Mutating a minibinder against an Endozoicomonas WD40 repeat protein

A lone phenylalanine, large and aromatic, stands out at the site studied here, a surface made mostly of strands. It belongs to a WD40 repeat domain-containing protein from unclassified Endozoicomonas, and the sequence shown may be one domain of it. All structures and binding effects here are computed estimates that experiments would have to confirm.

Target: MLIASQDGSVKIYGQTSKGSWEKKVTIYHKCGIQSATFSPDDRHVVTASLDGTSKIIGQRTDGSWLEKGSISHDDAVFSATFSADGSHVVTASKYGTVKITELQSSDSLFAVTE

Starting minibinder, 76 residues: QRLRESVFMFRFKDKNLKKKDAKMSLSMVDEDGRLYVYLLVNGKPVIEFSLSGNKFEAKALAPGFEVKPPPSYSVQ

Round 1 makes E5M and F8Y in the binder's first strand and Y73V in a loop. The starting design has no reliable pose, so its contacts are unknown. Together these mutations are expected to leave binding about as is. M5 rests on target T101, Y8 grazes target V98 and K99, and V73 finds no steady partner. The starting design remains the current lead.

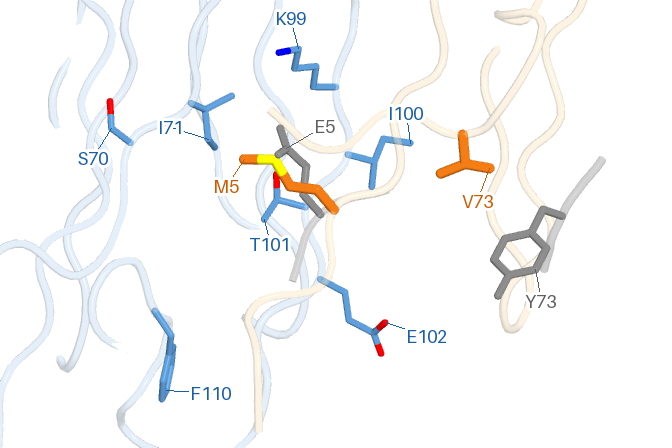
E5M and Y73V with target residues including K99, I100 and T101, with old side chains gray, new ones orange and the target's blue. Only one of the repeated predictions is pictured each time, with dashes for its possible hydrogen bonds; the text follows the consensus of the predictions, so the two can differ.

Round 2 makes S6R in the first strand and D30Q in the second, again with no known earlier contacts. My guess, from the modelling, is that the pair strengthens binding. R6 forms a backbone hydrogen bond with target I100, while Q30 hydrogen-bonds to the target loop at A84 and D85. Removing a negative charge near D85 plausibly helps, although neither mutation is tested alone. Both are kept.

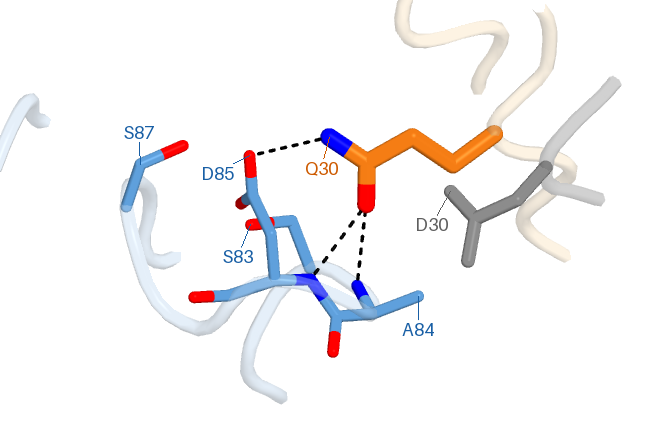
D30Q beside target S83, A84, D85 and S87.

Round 3 tries F8Y alone, where the binder's backbone bonds to that of target V98. Compared with the current lead, this binder shows essentially no change in predicted affinity. Y8 keeps the bond, which needs no particular side chain. The mutation is dropped.

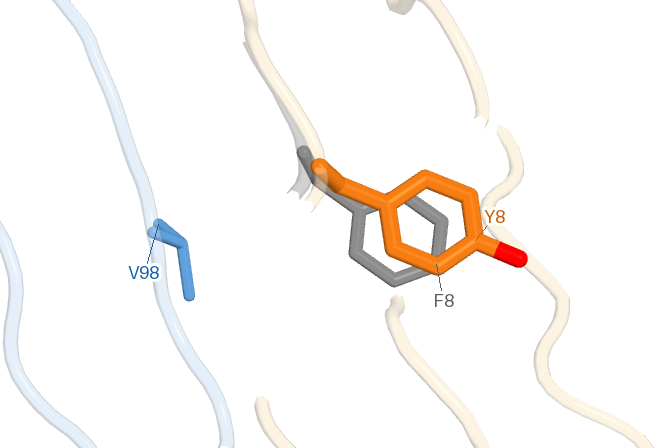
F8Y beside target V98.

Round 4 combines V7F with L35V and L39Y in the third strand. V7 lies against target K99, L35 against target S83 and H88, and L39 against target F78. Binding-wise, the variant is predicted to be impaired. No reliable pose remains, so contacts cannot tell us which mutation is responsible. All are discarded.

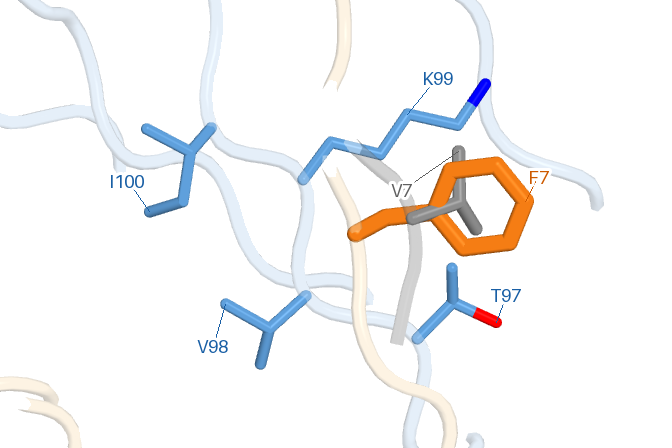
V7F with target T97, V98, K99 and I100.

Round 5 pairs V7F, next to target K99, with L3R, at a loop residue that grazes target E102. With these mutations, the modelled interaction is largely undisturbed. F7 covers target T97 and K99, and R3 brushes target S70. Since phenylalanine is tolerated here, suspicion for round 4 leans toward L35V or L39Y. The lead stays.

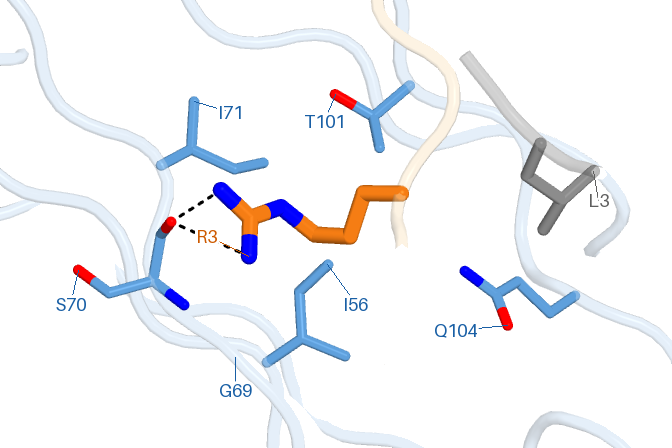
L3R near target G69, S70 and I71, with the old binder laid onto the new pose.

Round 6 tries V7I, at the contact with target K99, and M24L, at a second-strand residue touching target F78 and K94. These are expected to leave binding much as it is. Both new side chains keep the same partners, as one might anticipate for conservative hydrophobic swaps. Neither is adopted.

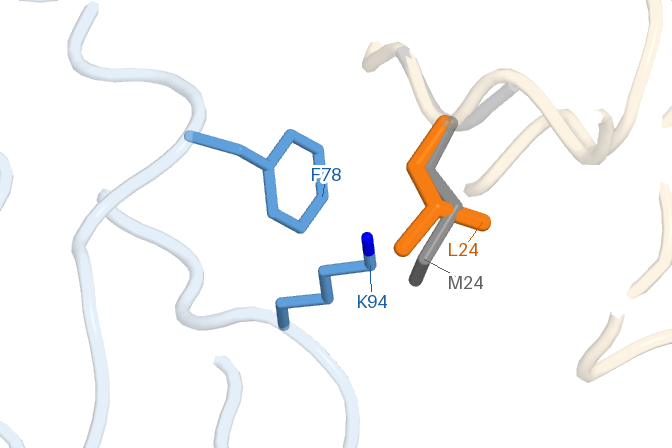
M24L beside target F78 and K94.

Round 7 tests E5M alone, replacing a glutamate that forms a salt bridge with target K99. My prediction is that E5M leaves binding about unchanged. The pose nevertheless shifts, and M5 settles against target G69, T101 and L103. Backbone bonds form to target K68 and Q104, while those of binder R6, F8 and F10 to target I100, V98 and G96 break. Gains and losses may cancel, and the lead stays.

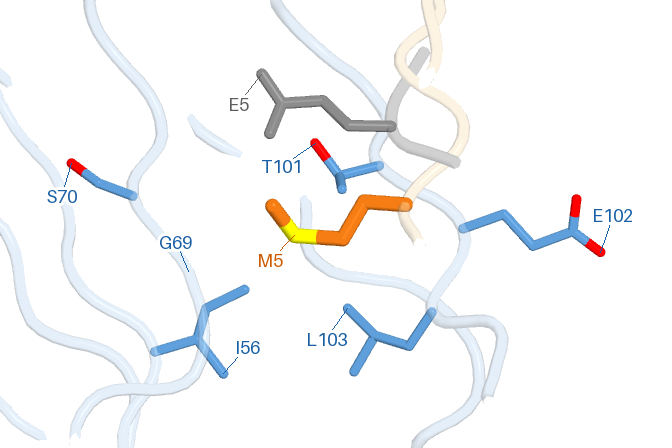
E5M with target G69, T101 and L103, the old binder overlaid on the new pose.

Round 8 combines M24H, Q30R and, in the fourth strand, L51V. M24 touches target F78 and K94, Q30 bonds to target A84 and D85, and L51 rests on target H88. Compared with the current lead, this binder shows a loss of predicted affinity and is rejected. It has no dependable pose. Disturbed loop bonds or poorer hydrophobic packing could be responsible, but the effects cannot be separated.

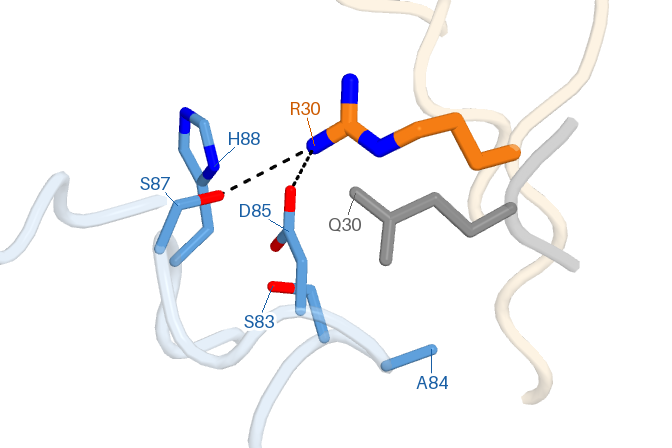
Q30R with target A84, D85 and H88.

Round 9 makes L3Y, R4Y and E5R. L3 and R4 only skim the target around E102, while E5 has its salt bridge to target K99. Binding-wise, the variant is predicted to be roughly unchanged. The pose shifts, placing Y3 on target K68, Y4 on target G69, T101 and L103, and R5 on target Q104. As in round 7, new contacts seem to offset lost backbone bonds. Nothing is carried forward.

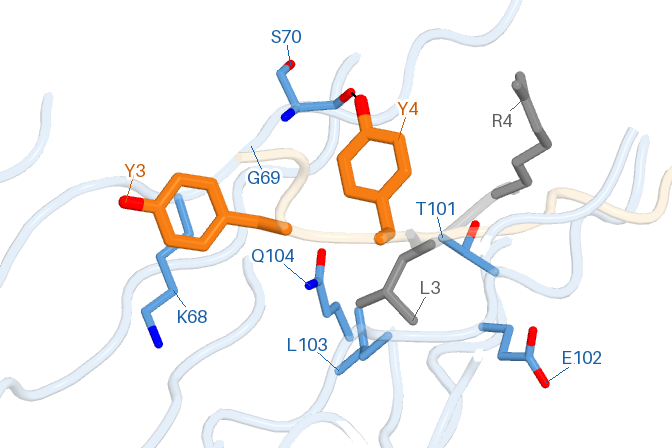
L3Y and R4Y with target K68, G69, T101 and L103, the old binder overlaid on the new pose.

Round 10 combines E5M, M9T and F12V, all in the first strand. E5 pairs with target K99, M9 grazes target G96 and T97, and F12 has no steady partner. Due to these mutations, the modelled interaction is reinforced, and all three are kept. M5 lies on target G69, T101 and L103, T9 meets target K99, and V12 forms a backbone bond with target G96.

The strand has slid by two residues, so binder R6, F8 and F10 now pair with target E102, I100 and V98. Such a change of register keeps each side chain on the same face of the sheet. E5M alone brings no predicted gain, which suggests that M9T, F12V or both help make the shift worthwhile.

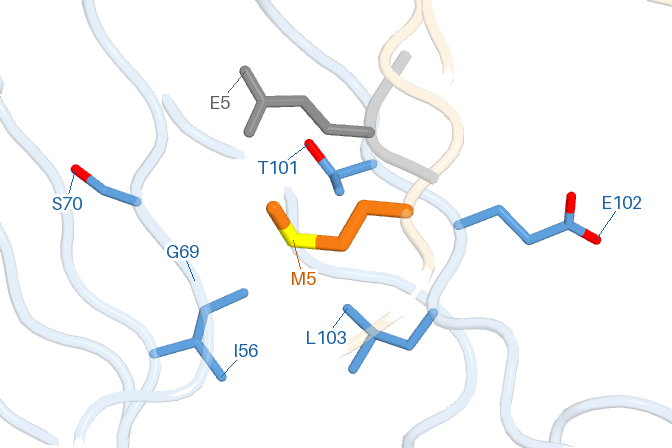
E5M with target I56, G69, T101 and L103, the old binder overlaid on the new pose.

Round 11 makes R2Q, S6R's position a threonine through R6T, and S25A. Loop residue R2 touches target K68, R6 has a salt bridge with target E102, and S25 grazes target F78. The set is expected to weaken binding and is discarded. T6 pairs with target I100, as in the earlier register, and binder L3 loses its packing with target I56 and its backbone bond to K68. The salt bridge may help hold the newer alignment, though R6T is not isolated.

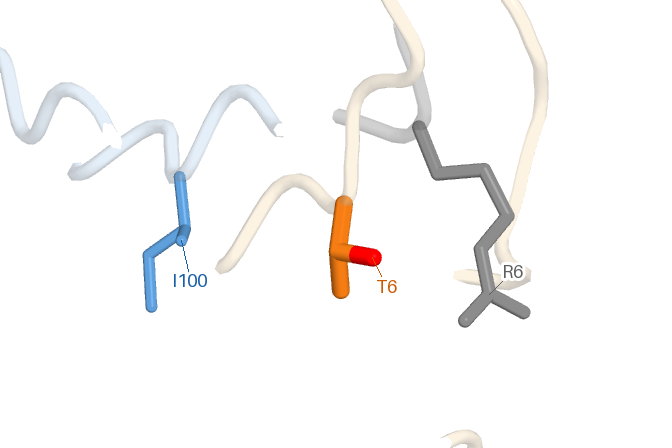
R6T beside target I100, the old binder overlaid on the new pose.

Round 12 tries V7I alone, with V7 now lying against target K99 and T101. My guess from the model is that it leaves binding about unchanged. I7 touches the same residues, so its extra carbon apparently adds little. Valine stays.

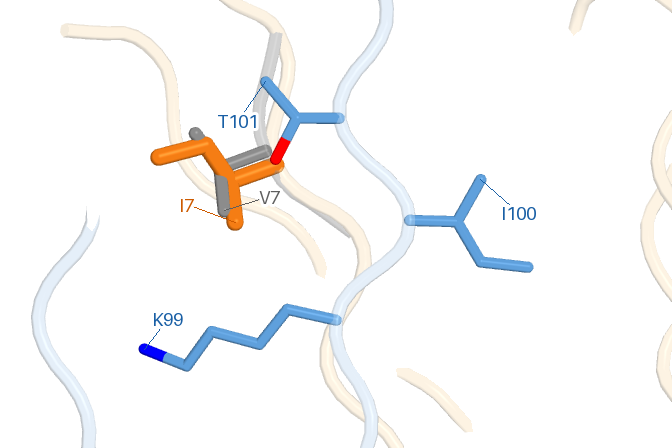
V7I with target K99, I100 and T101.

Round 13 combines V7I, F8Y and the second-strand mutation M28V. V7 touches target K99 and T101, F8 pairs with target I100, and M28 lies across target T81, S83 and V90. Compared with the current lead, this binder shows a gain in predicted affinity, and all three are kept. I7 and Y8 preserve the old contacts, while V28 sits on target T81 and V90. Binder L26 and F49 also reach target T91 and I100, respectively. Compact, strand-favoring valine is a plausible contributor, since the other two mutations look neutral separately, but M28V is never tested alone.

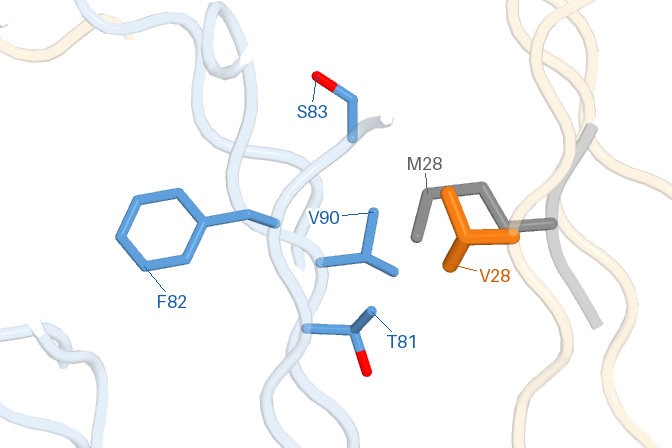
M28V with target T81, S83 and V90.

Round 14 makes F10L, L17N and L39A. F10 pairs with target V98 and leans on I100, loop residue L17 brushes target Y95 and G96, and L39 now only grazes target F78. Binding-wise, the variant is predicted to be impaired, and it is dropped. L10 keeps the backbone bond, but N17 and A39 have no steady partners, and binder R6, V12 and L26 lose some packing. The substitutions may loosen the binder's support for its interface.

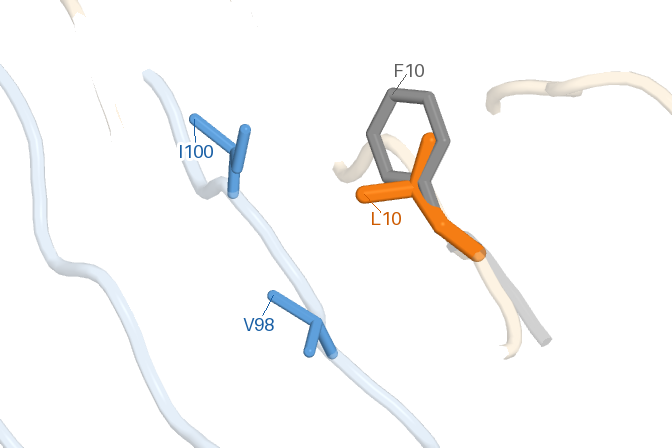
F10L beside target V98 and I100.

Round 15 tests L39R alone, at that light contact with target F78. Due to L39R, the modelled interaction is severely undermined, and leucine stays. No reliable pose survives. So slight a contact hardly explains this, which suggests that L39 supports the binder's own fold. That would also fit the setbacks in the sets containing tyrosine or alanine here.

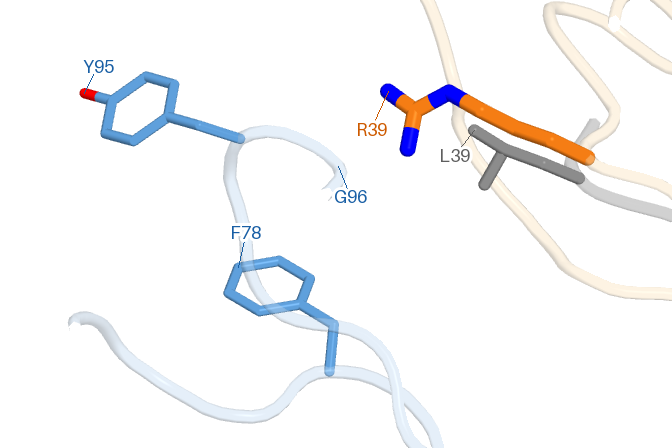
L39R with target F78, Y95 and G96.

Round 16 makes F56P in the fifth strand, where the phenylalanine rests on target I100. F56P is expected to improve binding greatly, and it is kept. P56 has no steady target contact, but binder L51 now meets target I100, R6 hydrogen-bonds to target Q104, and Q76 bonds to the backbone of target S70. Binder L26 and F49 give up some packing. Removing the ring, or constraining the backbone with proline, may let neighbors settle better, although the contacts do not fully explain so large an effect.

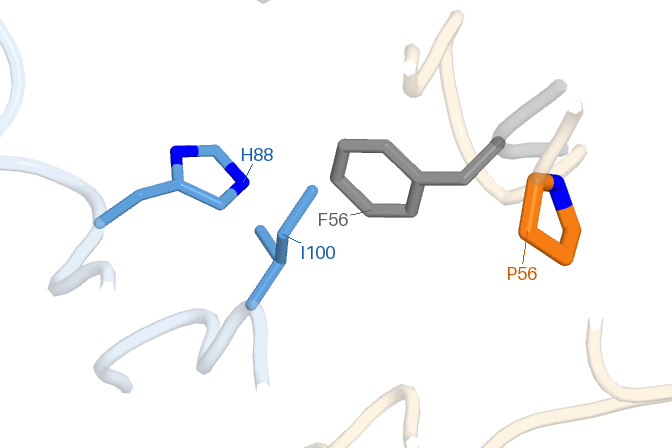
F56P with target H88 and I100.

Round 17 tries M24L alone, at the contact with target F78 and K94. My prediction is that it leaves binding essentially unchanged. L24 keeps both partners, suggesting that either hydrophobic side chain serves. Methionine stays.

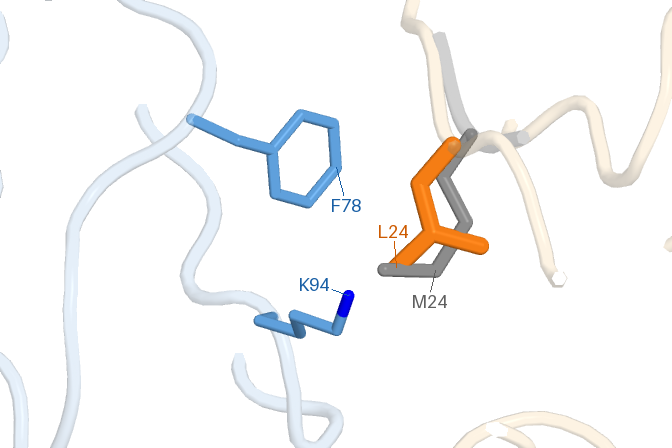
M24L with target F78 and K94.

The best design is the lead from round 16, predicted to bind far better than the start and with a confidently modelled interface. It carries E5M, S6R, V7I, F8Y, M9T, F12V, M28V, D30Q and F56P.

Final design: QRLRMRIYTFRVKDKNLKKKDAKMSLSVVQEDGRLYVYLLVNGKPVIEFSLSGNKPEAKALAPGFEVKPPPSYSVQ

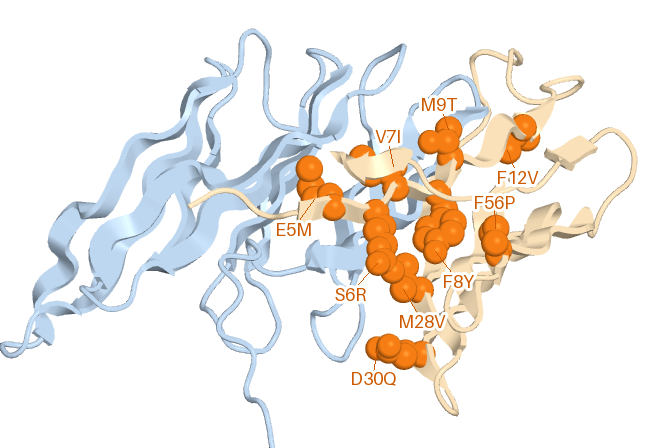
The final complex, with the target pale blue, the binder pale orange and side chains that differ from the start as orange spheres.

The predictions favor a binder whose first strand pairs along target G96 to Q104, through the backbones of binder positions 4, 6, 8, 10 and 12. Side chains appear to set this register: methionine at 5 lies on target T101 and L103, arginine at 6 complements target E102, and leucine at 3 meets target I56 and K68. The favored strand also has threonine at 9 and valine at 12. Position 7 accepts valine or isoleucine, and position 8 phenylalanine or tyrosine.

On the binder's second strand, the models favor methionine or leucine at 24 against target F78, a compact hydrophobic residue at 28 against target T81 and V90, and neutral, hydrogen-bonding glutamine at 30 beside target D85. Proline is preferred to phenylalanine at binder position 56, with L51 covering target I100. The clearest thing to avoid is arginine in place of binder L39. With less certainty, because the mutations come in groups, the predictions also discourage tyrosine or alanine at 39, threonine at 6 and arginine at 30.